Student: The target is an antibiotic biosynthesis monooxygenase family protein from Actinomycetes: MLVDGGWSAGPAEPRFPEADDGGNMITEIVTMDVRLGAEEAFSSAFGEVCGLLLVSVGCRSVKLVRGVEDPSRFVAIVEWDSVESSVKNFVDTVRYMAFAARLMPYFVQDPLVEHFDDQLA

The starting minibinder is: MSRLRVEHEFEIDGERYRVEIVLNMDDPPDVSLSELMAEMRRAPRREPAAVITLPNGSRVRARRA

The two are predicted to dock like this:
Amino acid sequence: MLVDGGWSAGPAEPRFPEADDGGNMITEIVTMDVRLGAEEAFSSAFGEVCGLLLVSVGCRSVKLVRGVEDPSRFVAIVEWDSVESSVKNFVDTVRYMAFAARLMPYFVQDPLVEHFDDQLA
Amino acid sequence: MSRLRVEHEFEIDGERYRVEIVLNMDDPPDVSLSELMAEMRRAPRREPAAVITLPNGSRVRARRA
């Protein structure tokens, strides 16, 4: 239901690389496969709850994009100060539980959550 | 006033819980989920397992399912 490190499974012990945060940002890429026919409703629901994510300390931006080749696939692109801030200030909050609970009925499988160091900053 | 209400079931250590969350979307709270989970584990088996009520109308109510 709430995921380890975000978006679908219950709380779990996080694992983070040691990171120097002197200007390095983290890009979080969340790939979501949405039930056929529910794509517009999903987009609307995401818009309804994305503020819960954006108010999190350490969250710089959120973008939701929809697949051109597969219109049932969506990707959230989230910029964070660090993976630790995303866990402490979003995933370990009831805002995350409400966020995930609102979106989970749309998913055909658990979202894939990945984190990337910003190489151009 | 903009509000989000969700209900969700989940399992901790073999025990199932049903959680109702109501958030004031103009002022979403910073309530710790891990602290809420710890409270639910400690609660007597009678109900509710946890209750949090905030002045802005946000609330969390957990009970054993």

All structures and binding effects here are model predictions, so experiments might show something different.

What happens with E9->T, D30->T and V31->Q?

Tutor: This variant is far inferior by the score. In the binder's loop, D30 forms a salt bridge with target R95, which neutral threonine only grazes. Glutamine keeps V31's backbone hydrogen bond to target V94 but loses its hydrophobic packing there. Strand position 9 has no steady target contact either way, so the loop changes are the likelier cause. The starting design remains the template, the design that further changes build on.

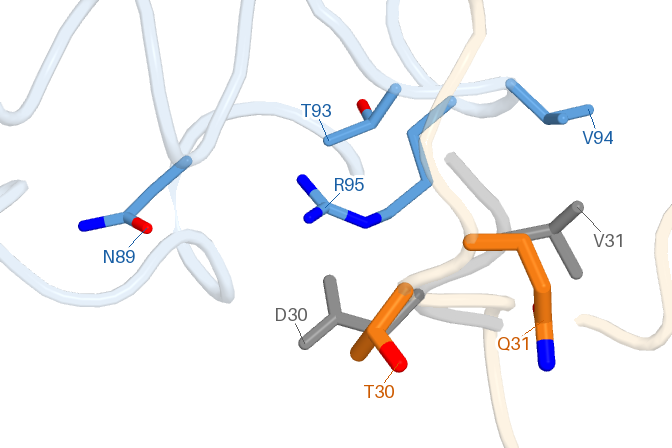
V31->Q and D30->T beside target T93, V94 and R95, with old side chains gray, new ones orange and target residues blue. Only one of the repeated predictions is pictured each time, with dashes for its possible hydrogen bonds; the text follows the consensus of the predictions, so the two can differ.

Student: What about F10->L, I21->L and A62->Y?

Tutor: It outperforms the starting design in silico and becomes the template, carrying all three changes forward. Both strand leucines keep hydrophobic contact with target M97, although position 21 gives up target A98. Position 62 stays clear of the target. Elsewhere, binder H8 shifts from target A101 to M97, and binder L36 gains target V94. The patch may fit better after repacking, but no single change can take the credit.

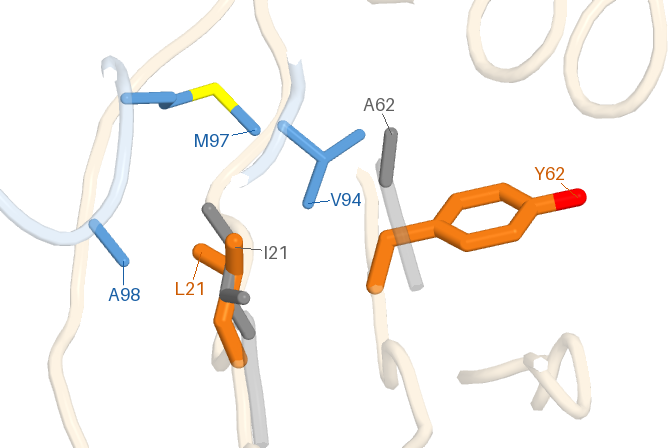
I21->L and A62->Y, shown with target V94, M97 and A98.

Student: How do P28->F and V31->I fare?

Tutor: They are predicted to be very damaging, and the model cannot place the binder reliably. In the template, P28 rests against target L52 and R95, while V31 holds target V94. Both replacements are larger, and losing proline frees the backbone, so the loop may no longer fit.

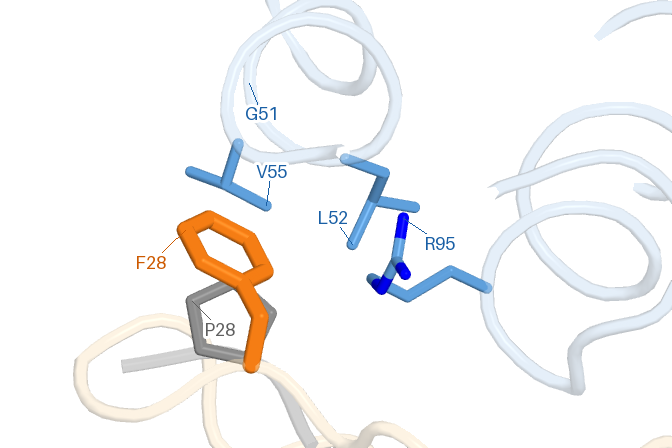
P28->F near target L52, V55 and R95.

Student: And M25->F, L36->R and L54->M?

Tutor: The variant underperforms badly in silico, with no dependable binding arrangement. The binder's loop residue M25 normally lies against target L52, and its helix residue L36 against target V94, which binder L54 only brushes. A rigid ring and a charge could each disturb these hydrophobic contacts.

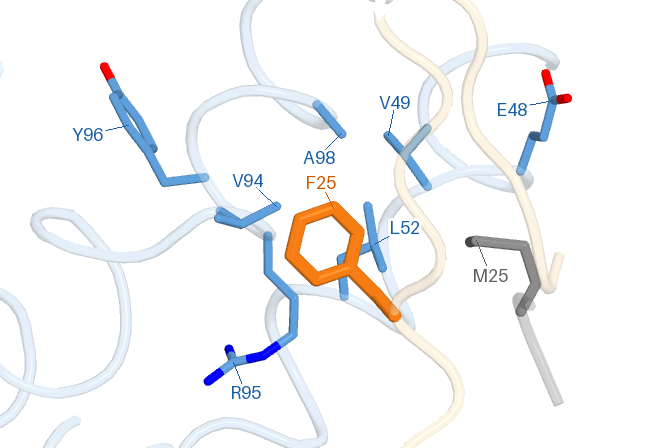
M25->F near target V49 and L52, with the variant laid onto the earlier design's pose.

Student: What comes of V6->A, E7->K and L36->A?

Tutor: By the score it is far inferior, and its position on the target is uncertain. V6, on the binder's first strand, sits against target A98, A101 and R102. Alanines there and at 36 probably leave hydrophobic gaps. Binder E7 hardly reaches the target, so its charge reversal is harder to judge.

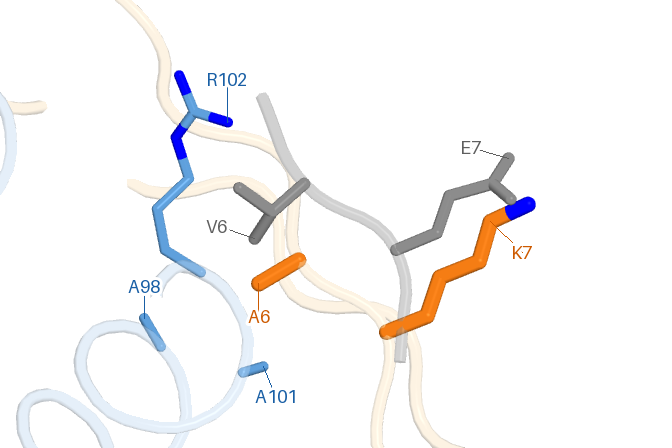
V6->A and E7->K by target A98, A101 and R102.

Student: Suppose we take L10->W and D30->S.

Tutor: The pair is predicted to be tolerated, about level with the template, which stays. Tryptophan keeps leucine's contact with target M97 and extends to target L2, V3, A101 and M104. Serine loses the salt bridge to target R95. A gain may offset a loss, or both may matter little. Either way, a design can hold its level without that bridge.

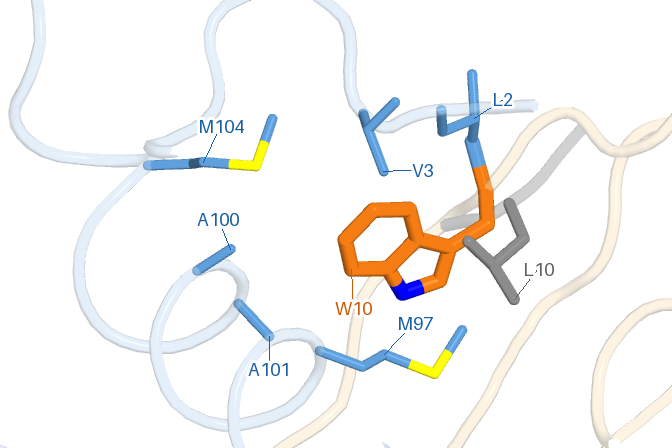
L10->W among target L2, V3, M97, A101 and M104, with the old binder laid onto the new pose.

Student: How about H8->F, E11->W and L36->W?

Tutor: In silico, this falls far below the template. Phenylalanine keeps histidine's contact with target M97 and adds A101, while W11 just skims target M1. In the binder's helix, W36 meets target M97 instead of V94, and binder L21 moves off M97 toward V94 and A98. The rings may crowd the patch, though the contacts alone don't explain so large a drop.

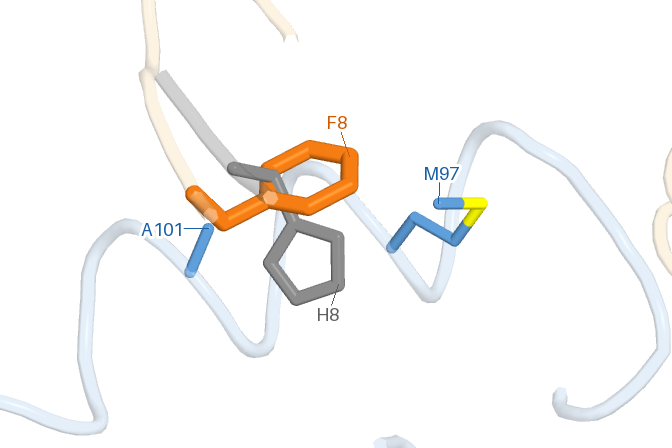
H8->F next to target M97 and A101.

Student: What do E7->P, E11->R and D30->N do?

Tutor: They are predicted to be roughly neutral, so the template is kept. Binder positions 7 and 11 have little or no target contact before or after. Asparagine replaces the salt bridge to target R95 with a hydrogen bond. Together with the serine variant, this suggests that a small polar residue can serve at 30 without a charge.

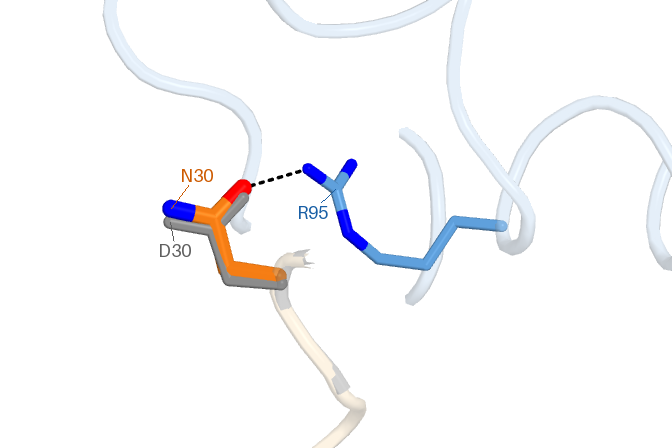
D30->N with target R95.

Student: And L4->D, V6->W and S32->F?

Tutor: These are predicted to be severely damaging, and no credible complex emerges. In the template, L4 leans on target V49 and R102. Aspartate removes that hydrophobic surface, while tryptophan may be too big for V6's place against the target helix. Binder S32 lightly touches target D92, T93 and V94, where a ring might also intrude.

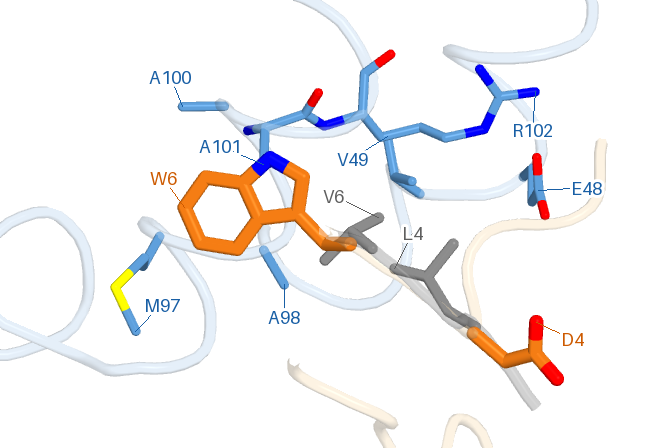
V6->W and L4->D near target V49, A98, A101 and R102, with the variant laid onto the earlier design's pose.

Student: What is the result of L4->I, P29->K and V31->A?

Tutor: The variant is much inferior by the score, and its docking is unresolved. Binder P29 normally hydrogen-bonds to target R95 through its backbone, which lysine could make more flexible. Alanine offers target V94 less surface than V31 does, and isoleucine branches differently from L4 against target V49. Any of these could contribute.

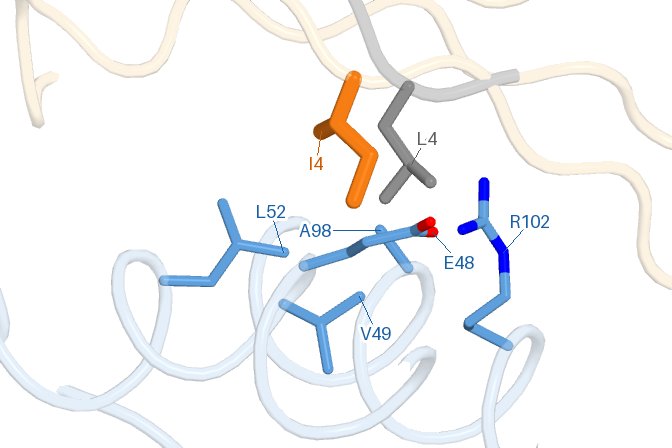
L4->I near target V49 and R102.

Student: What if the changes are D30->L and S32->M?

Tutor: It underperforms heavily in silico, with no trustworthy placement. Two small polar residues in the binder's loop become larger and hydrophobic. Leucine's side chain cannot pair with target R95, and methionine adds bulk near target D92. Since S30 also lacks the salt bridge yet is tolerated, I suspect size or hydrophobicity.

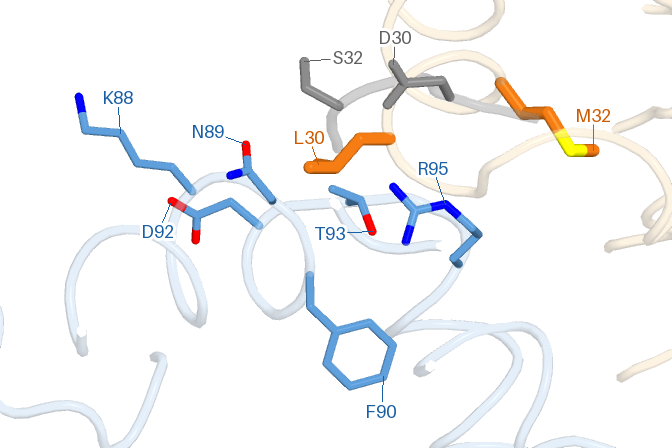
D30->L and S32->M near target D92, T93 and R95, with the variant laid onto the earlier design's pose.

Student: How do L23->M, P28->K and V31->L compare?

Tutor: They are predicted to be highly damaging, leaving the binding mode unclear. Binder L23 normally reaches from its strand to target L52 and A98. Lysine trades P28's rigid ring for a positive charge near target R95, and leucine reshapes the side chain facing target V94. Disruption of the loop is plausible, but remains an inference.

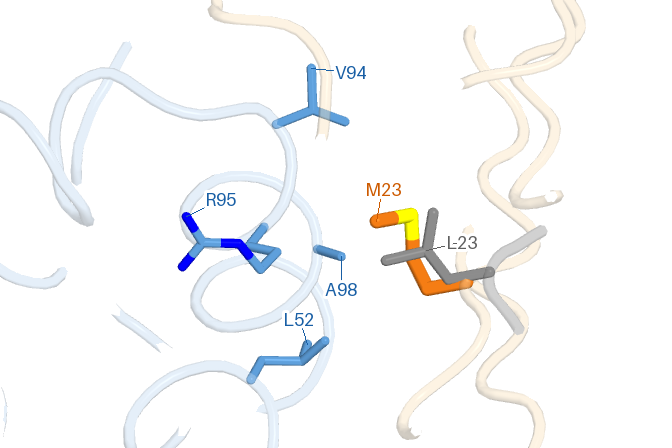
L23->M among target L52, V94, R95 and A98.

Student: And P28->Y with D30->W?

Tutor: That is far inferior by the score, and the model finds no convincing fit. Large aromatics replace both the proline against target L52 and the aspartate paired with target R95. The compact loop probably cannot accommodate them in its original shape.

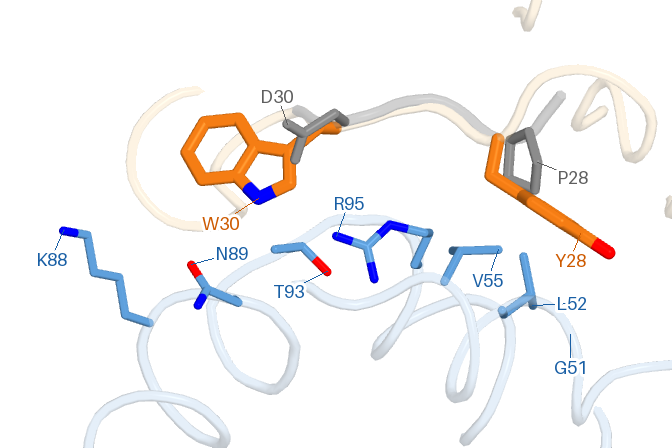
P28->Y and D30->W near target L52, V55, T93 and R95.

Student: What about H8->T and L33->I?

Tutor: This pair is predicted to be advantageous, and both changes enter the template. In the binder's first helix, isoleucine keeps leucine's backbone hydrogen bond to target D92 and its packing on M97, while adding side-chain contact with D92 and T93. Threonine only grazes target M97, where histidine packed. Binder L21 regains target A98, and binder L36 adds target M97. A smaller residue at 8 may let its neighbours settle, or isoleucine may simply fit better.

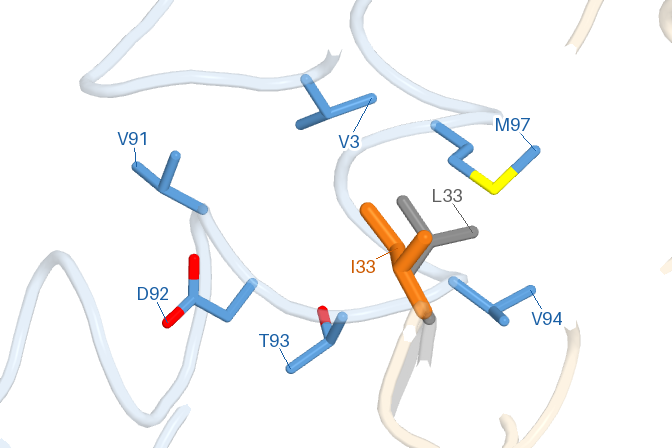
L33->I with target D92, T93 and M97.

Student: How does a variant with E7->I and L21->M do?

Tutor: It is about equal by the score, and the template is unchanged. Flexible methionine keeps leucine's contacts with target M97 and A98 and adds V94, with no evident benefit. Binder position 7 still scarcely meets target A101.

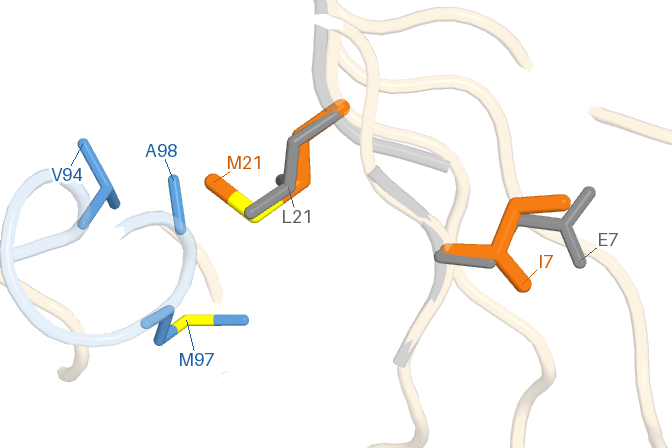
L21->M and E7->I, shown with target V94, M97 and A98.

Student: And L10->G, L23->I and I33->V?

Tutor: This one underperforms in silico. Glycine has no side chain to cover target M97, and isoleucine at 23 keeps target A98 but loses L52. Valine preserves I33's contacts, including the backbone bond to target D92, so the lost hydrophobic packing on the strands is the likelier explanation.

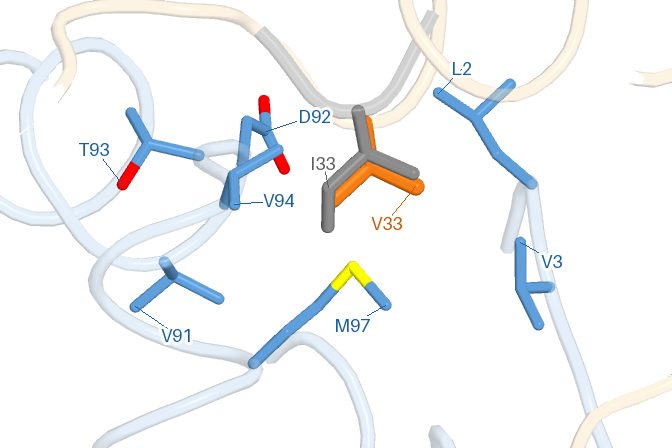
I33->V beside target D92, T93 and M97.

Student: What follows from L21->V and M25->Y?

Tutor: The prediction is that they are strongly damaging. Shorter valine barely reaches target M97 and A98, which leucine packs against. Tyrosine keeps methionine's contact with target L52, spreads over E48, V49 and G51, and hydrogen-bonds to the backbone of E48 and G51. Those additions may not make up for the gap at 21, or the ring may itself be unfavorable.

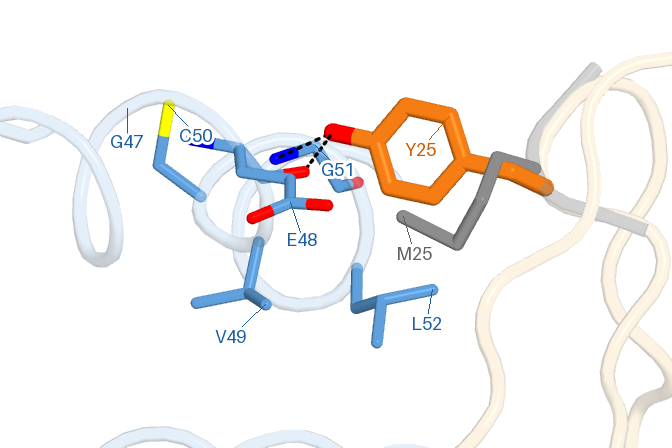
M25->Y among target E48, V49, G51 and L52.

Student: What happens with L4->S, L23->M and L54->E?

Tutor: The variant is far inferior by the score. Serine all but loses leucine's contact with target V49. Methionine retains target L52 and A98 and adds V94, while glutamate loses L54's faint touch on target V94. The polar replacements may weaken the interface or the binder's own packing, though methionine isn't cleared.

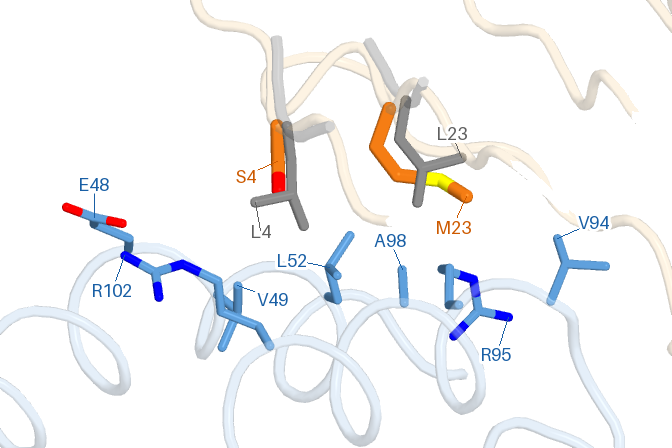
L23->M and L4->S near target V49, L52, V94 and A98.

Student: Which design is best overall?

Tutor: The one carrying H8->T, F10->L, I21->L, L33->I and A62->Y. It is far superior to the start by the score, and its interface is predicted with confidence. Its sequence is: MSRLRVETELEIDGERYRVELVLNMDDPPDVSISELMAEMRRAPRREPAAVITLPNGSRVRYRRA

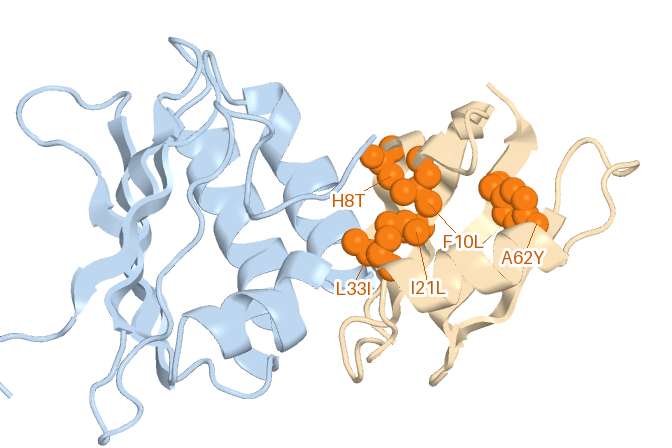
The final complex, with the target pale blue, the binder pale orange and side chains that differ from the start as orange spheres.

Student: So what does this target want from a binder?

Tutor: The predictions favor mostly medium-sized hydrophobic side chains against its helices. Binder L10, L21, I33 and L36 surround target M97, with L36 also meeting V94. Binder V6, L21 and L23 cover target A98, while binder L4 meets V49, and binder L23, M25 and P28 meet L52. There is some latitude, since variants with W10 or M21 hold their level, and the best design has a small threonine at 8.

They also favor a compact loop leading into the binder's helix, with backbone hydrogen bonds from P29 to target R95, V31 to target V94, and I33 to target D92. That means keeping both prolines, valine at 31, serine at 32, and aspartate, asparagine or serine at 30.

They argue against bulky residues in that loop, rings at 25, polar residues at 4, much smaller or larger ones at 6 and 36, and shortening 10 or 21. Because every variant combines changes, these preferences are inferences, and extra contacts alone do not promise better predicted binding.